Mutating a nanobody against a DUF6985 domain-containing protein

The target is a DUF6985 domain-containing protein from Actinomycetes: MTGTINFDYDTEYDLYVSDPVAVPQLGISSTTFRFEKELVDTAGLPRIRAAIDALRSSTTDLIVQATPYVYQLYKLYFDMADKYDWEQYLPDLPEAEVWNLVNEVGSWCTVVREDDHVLIAVECDVEWDVEHGMMMVYRDGATLVKVGSAAEAYTNVDGSIFGEEG

The starting nanobody, numbered sequentially like the target: QVQLVESGGGLVQPGGSLRLSCAASGSPVSDLPSGWYRQAPGEQRESVASMMIDGDTDYADSVKGRFTISRDNAKNTVALQMNSLKPEDTAVYYCHAMKLIEGRFAFYWGQGTQVTVSS

The two are predicted to dock like this:
Amino acid sequence: MTGTINFDYDTEYDLYVSDPVAVPQLGISSTTFRFEKELVDTAGLPRIRAAIDALRSSTTDLIVQATPYVYQLYKLYFDMADKYDWEQYLPDLPEAEVWNLVNEVGSWCTVVREDDHVLIAVECDVEWDVEHGMMMVYRDGATLVKVGSAAEAYTNVDGSIFGEEG
Amino acid sequence: QVQLVESGGGLVQPGGSLRLSCAASGSPVSDLPSGWYRQAPGEQRESVASMMIDGDTDYADSVKGRFTISRDNAKNTVALQMNSLKPEDTAVYYCHAMKLIEGRFAFYWGQGTQVTVSS
């Protein structure tokens, strides 16, 4: 169930920001989509709206699709903490429970352009990286192309979903 | 905000040596467990060497006896001395550190420095 999404220009952050909307396929009751003014010039509002609508109306179980990659990211950070004898500060959980360490899915969503594609980065608050967080990046709506630190590039050079940028 | 910047990578022949340096800002390195990871093309990042806050060190089996991690609190740097380099040591090397903020983690990565071991 999607309605027409409105965007307002926020002069403080120099961004377009959507009204709060749900993304049920990610369990998000409320998020905002944010993008720079230049995206409107280069991609156009129809393409931006189409990508957002595709994400919000996806028939794919987006949580199930992302789960193995979110788990791999969590395990990377757990193993790093273990190397420093700090593993007791991060719960040791199986893959089925990894979402218990994700405090918020879609604190906001960033919309950008890459070549001929519109990307949506769903920003998440996670226990294993409070300063940077996690992002799940979707190409042209609901095609998952990256799960990684929100401080990384939106895609990996080798085209992998989980891995290191560049 | 902690920032890490690596330097010292390059091309070296098998059996040679390189010294990598990681300059930290935003926090004293004495407060940061830190270390070095590497990633070869098509592979996942792997731990190479780590240093705990108390100065204890740990190394990957593949580099033990050849690599030495050290910390210079006055320069606020973490270094990796790499001796007896082999072609399989070829990778991008990343400085890494972590910090515990109110019971939650923050992890920091440098941009990486290329090490190529080739004749």

All structures and effects on binding described here are computed predictions, and none has been measured in an experiment.

The binder bearing P33A/F105L is predicted to stick to the target far better than the starting design. In CDR1, A33 keeps proline's contacts with target Y84 and W86. In CDR3, L105 gives up target A81 and W128 but still lies against W86, Y89 and L90, and its backbone still hydrogen-bonds to that of V130. Smaller side chains may fit more easily around target W86, though neither mutation can be credited separately. This variant becomes the running best.

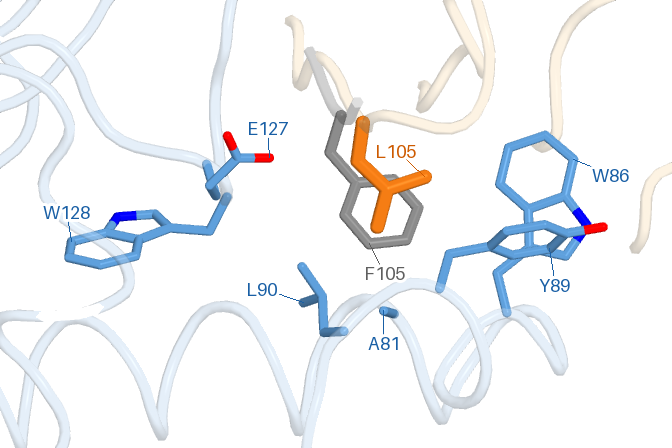
F105L near target W86, Y89, L90 and W128, with the old side chain in gray, the new one in orange and target residues in blue. In every panel, a dashed line is a polar contact in that particular model; the text follows the consensus of the predictions, so the two can differ.

The thing to know about H96D, in CDR3, is that it leaves the predicted interaction about where it was. Like histidine, aspartate touches target M80 and Y84 and hydrogen-bonds to Y84, and it adds a salt bridge to target K83. The cost of partly burying a charge may cancel that gain. The running best keeps H96.

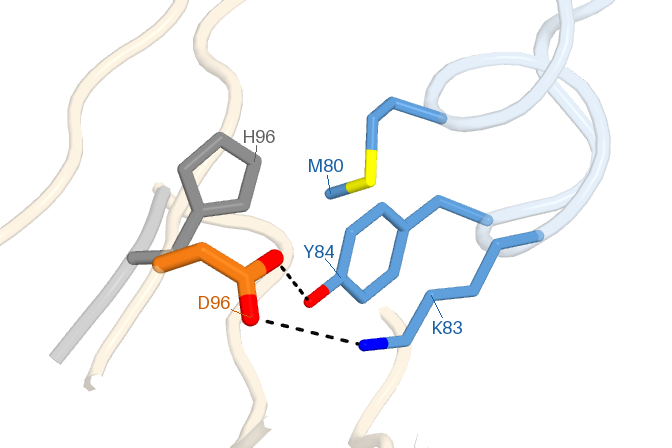
H96D with target M80, K83 and Y84.

With F107Y, in CDR3, affinity for the target is expected to stay roughly put. The ring still rests against target Y77, M80, W128 and D129, and the backbone still bonds to target H132. The new hydroxyl reaches the backbone of target Y77, but that hydrogen bond may only replace one with water. F107 stays.

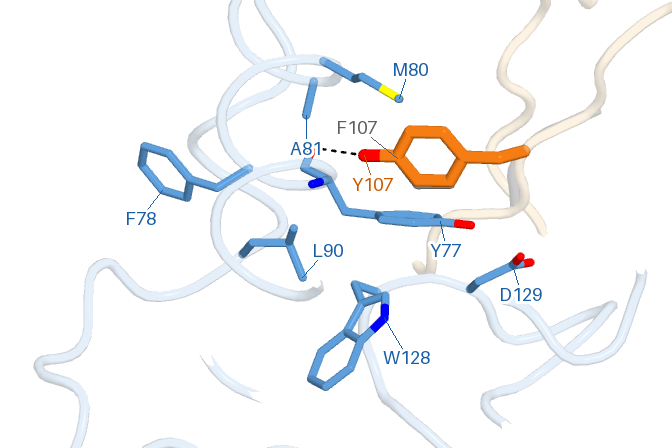
F107Y among target Y77, M80, W128 and D129.

In the H96Y variant, the modelled interaction is greatly weakened. Tyrosine touches target M80 and Y84 and hydrogen-bonds to Y84, as histidine does. A few contacts disappear elsewhere, including the bond from binder S50 to the target K83 backbone, but H96D loses the same ones at no evident cost. The contacts therefore do not explain the drop, although the larger ring may be a strained fit.

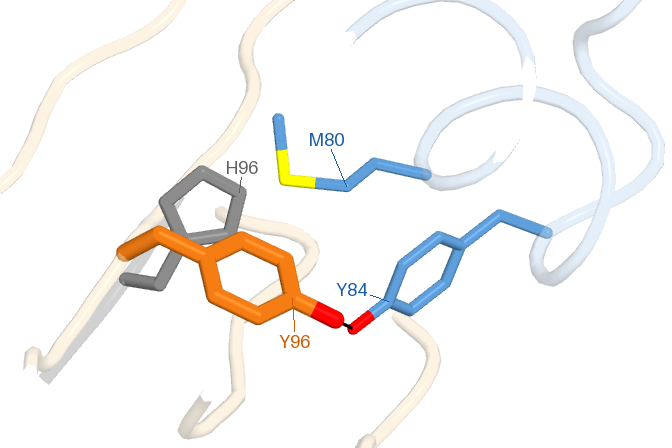
H96Y beside target M80 and Y84.

The binder bearing G35M, in CDR1, is predicted to hold the target less well than the running best. Glycine's backbone hydrogen bond to target Y84 gives way to simple contact between methionine and that tyrosine, and binder S50 and M52 lose their links to target K83 and D85. Having no side chain probably lets glycine bring its backbone close to Y84.

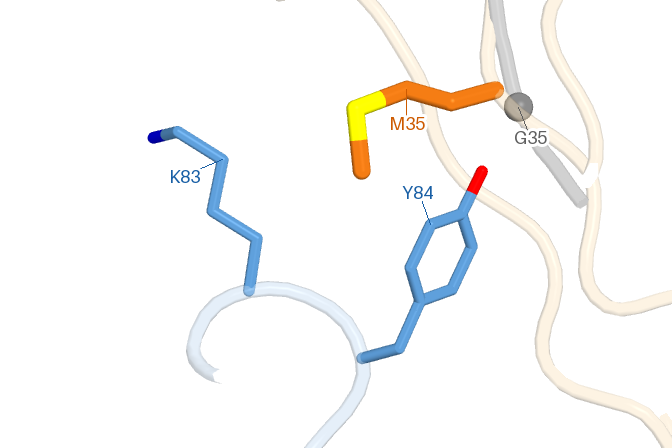
G35M beside target K83 and Y84.

G35K, at the same position, sharply weakens the predicted interaction. The binder cannot be placed on the target with confidence, so there are no new contacts to interpret. A long, charged side chain plausibly obstructs the approach of target Y84 to the backbone, in line with the methionine result. G35 is retained.

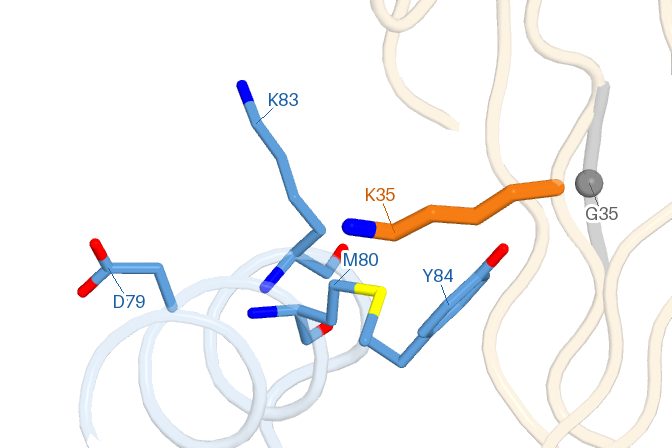
G35K laid onto the earlier design's pose, near target D79, M80, K83 and Y84.

In the event of H96W/F107M, both in CDR3, affinity is expected to fall steeply. No reliable arrangement of the complex emerges. In the running best, H96 bonds to target Y84 and F107 lies against target Y77 and M80. Tryptophan may crowd the first site and flexible methionine may cover the second poorly, but their effects cannot be separated. Neither is kept.

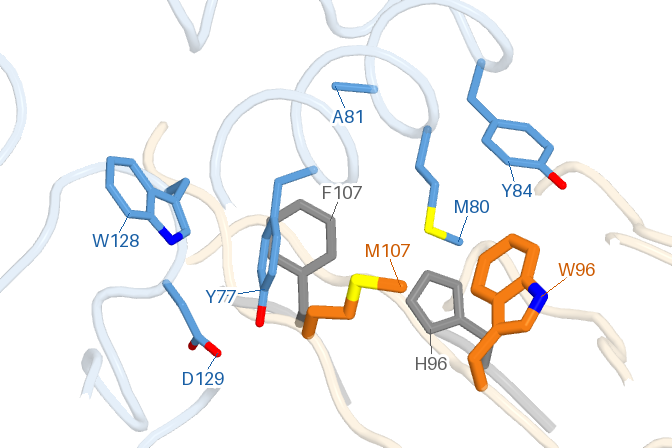
H96W/F107M with target Y77, M80, Y84 and W128.

In the A33L variant, the computed interaction is much weaker. Leucine still meets target Y84 and W86, but the surroundings rearrange: the backbone bond to Y84 moves from binder G35 to S34, and target K83 trades its contacts with binder S47 and S50 for a salt bridge to binder D58. The extra bulk seems to shift how CDR1 sits, so A33 stays.

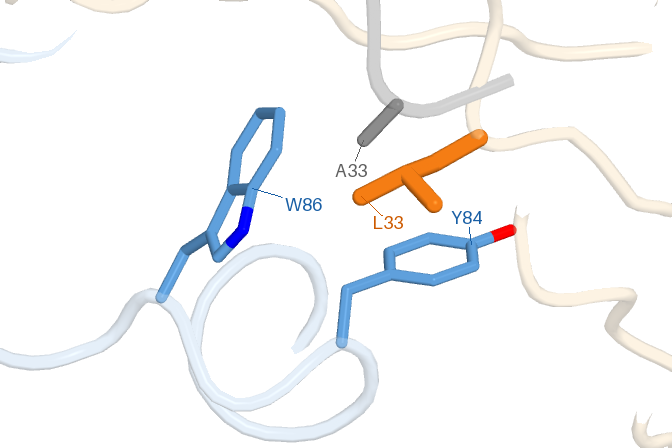
A33L against target Y84 and W86.

The binder bearing G103T, in CDR3, is modelled as binding less well than the running best. Glycine and threonine both only graze target Y89, and the loss of the bond from binder S50 to target K83 explains little. Threonine branches close to the backbone and may suit the shape of this loop poorly.

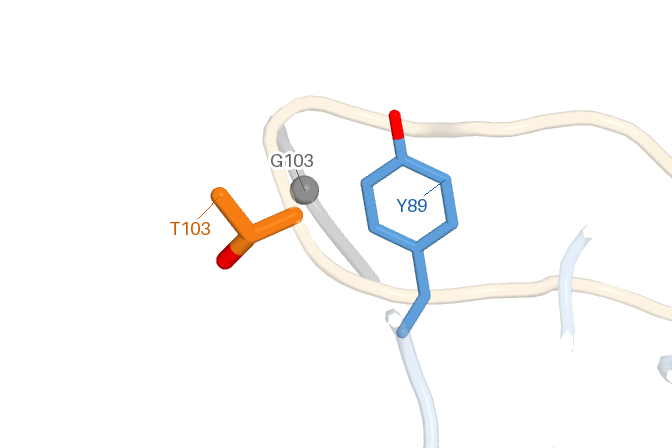
G103T near target Y89.

G103N leaves the predicted interaction essentially alone. Asparagine makes fuller contact with target Y89 than glycine does, and binder framework residue Y37 meets target M80, with no net benefit. Asparagine adopts glycine-like backbone angles more readily than threonine, which could account for the difference between the two variants. The running best keeps G103.

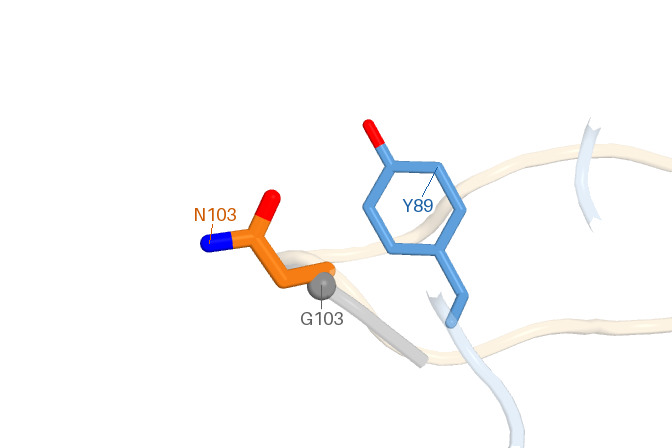
G103N near target Y89.

With L100V, in CDR3, affinity is expected to decrease. Valine touches the same target residues as leucine, W86 and Y89, while binder S50 and F107 lose contacts with target K83 and D129. A new hydrogen bond from binder Q1 to target H132 does not rescue the variant. Leucine's longer reach probably covers the aromatic rings better, and it is retained.

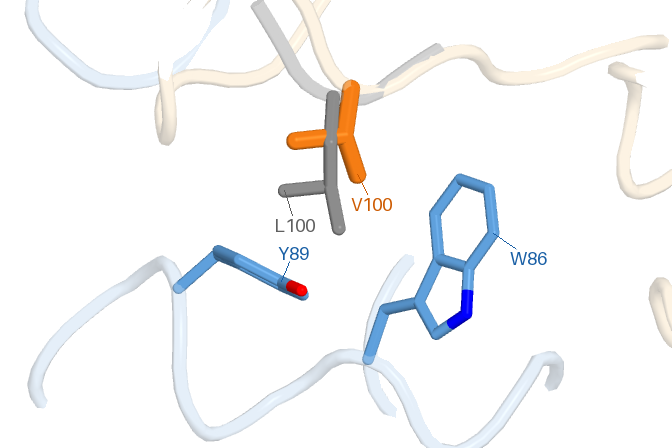
L100V against target W86 and Y89.

In the S50K variant, the modelled interaction is severely weakened. At this CDR2 position, lysine preserves serine's hydrogen bond to the target K83 backbone and its contact with Y84. Its neighbours fare worse: binder G35 loses its bond to target Y84, and binder S47 and M52 come away from target K83 and D85. Lysine's length, or its positive charge beside K83, may unsettle the patch. S50 stays.

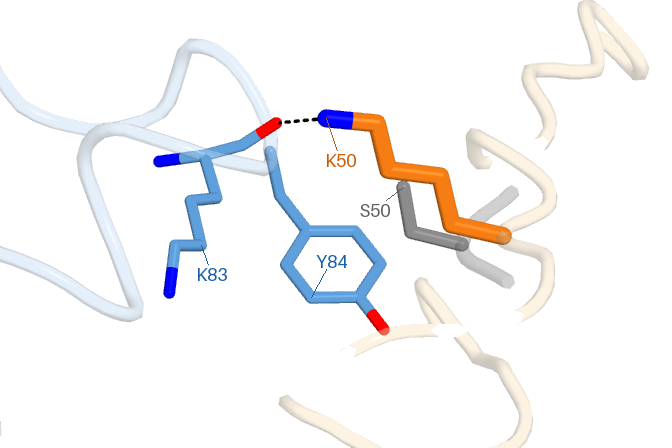
S50K beside target K83 and Y84.

The binder bearing M98I, in CDR3, is predicted to stick better than the running best. Isoleucine stays against target Y84 and W86, no longer reaches target A81, and gains no new partner. The contacts alone do not account for the improvement, but a shorter side chain may sit more comfortably against those rings. M98I joins P33A/F105L in the running best.

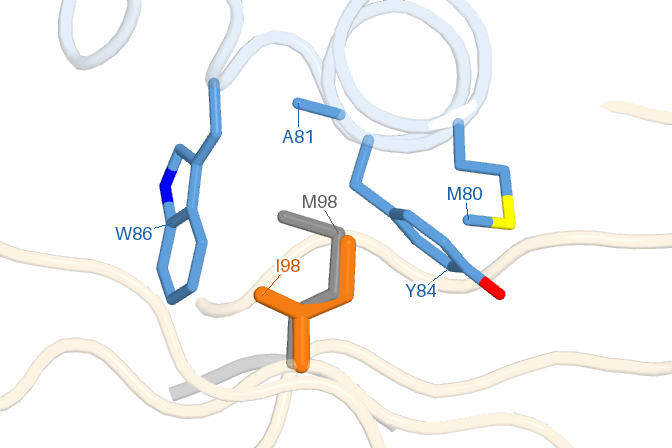
M98I with target M80, A81, Y84 and W86.

The thing to know about F107L is that it greatly weakens the computed interaction. Leucine keeps the contacts with target Y77 and M80 and the backbone bond to H132, but loses both the contact and the backbone bond that phenylalanine now makes with target D129. Since tyrosine is tolerated here, the site appears to favor a broad aromatic ring. F107 is kept.

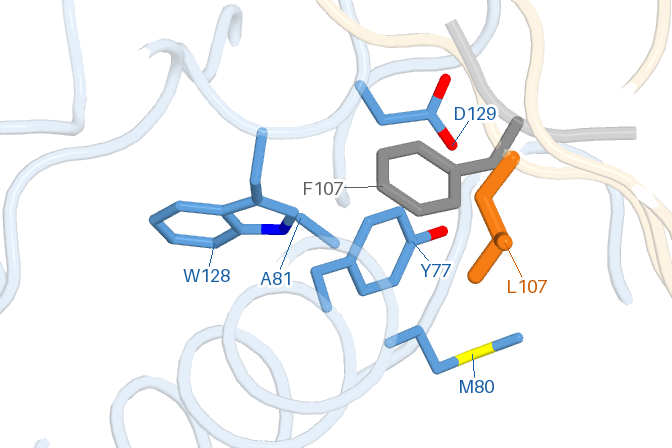
F107L among target Y77, M80, W128 and D129.

In the event of S34R/R104Q, affinity is predicted to drop a long way. In CDR3, R104 forms a salt bridge with target E127 and leans on V130, whereas neutral glutamine finds no lasting contact. In CDR1, S34 only brushes target Y84, while R34 bonds to it through the backbone and binder G35 loses its own bond. Either the lost charge pair or the shift in CDR1 could be responsible, and neither mutation is carried forward.

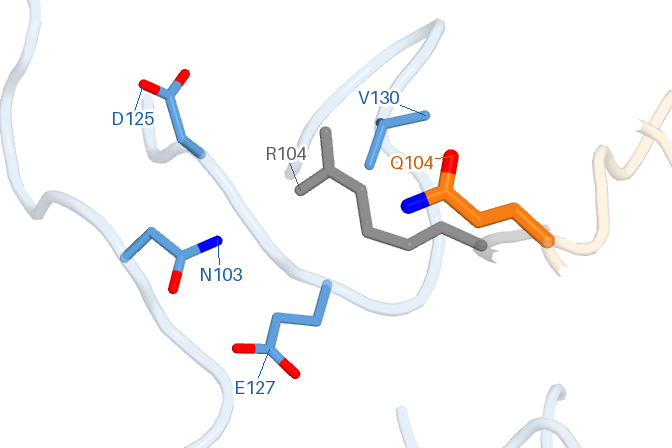
R104Q near target D125, E127 and V130.

In the I98A variant, the predicted interaction is strengthened. Alanine still touches target Y84 and W86. Binder H96 gains a backbone hydrogen bond to Y84, and binder F107 picks up target A81 while letting go of D129. The progression from methionine to isoleucine to alanine suggests that a shorter side chain here lets CDR3 settle closer to the target helix. I98A is kept.

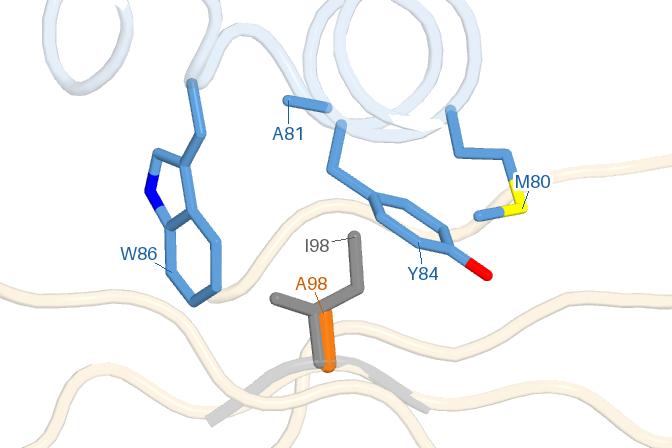
I98A with target M80, A81, Y84 and W86.

The best design overall carries P33A/M98A/F105L and is predicted, with a confidently modelled interface, to bind far better than the start: QVQLVESGGGLVQPGGSLRLSCAASGSPVSDLASGWYRQAPGEQRESVASMMIDGDTDYADSVKGRFTISRDNAKNTVALQMNSLKPEDTAVYYCHAAKLIEGRLAFYWGQGTQVTVSS

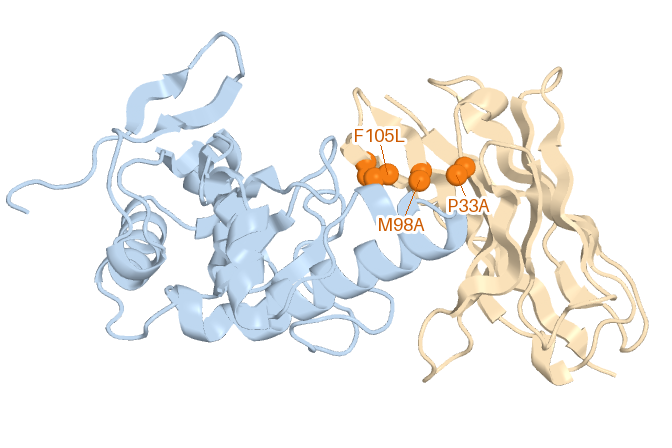
The whole final complex, with the target in pale blue, the binder in pale orange and the side chains of P33A/M98A/F105L as orange spheres.

The predictions favor a binder that leaves room for target Y84 and W86. That means alanine at binder positions 33 and 98, serine at 50, and glycine at 35, whose backbone bonds to Y84. Position 96 suits a modestly sized hydrogen-bonding residue, either histidine or aspartate. Around this core, they favor leucines at binder positions 100 and 105 against target W86 and Y89, and an aromatic ring at 107 against target Y77 and M80. Binder R104 is worth keeping opposite target E127, though the evidence for it, as for L105, comes only from a paired mutation.

The predictions argue against bulky side chains at binder positions 33, 35, 50 and 96, and against valine at 100, threonine at 103 and leucine at 107. An added hydrogen bond or salt bridge is no guarantee of better predicted binding on this surface, where the gains come with shorter side chains beside the target's aromatic rings.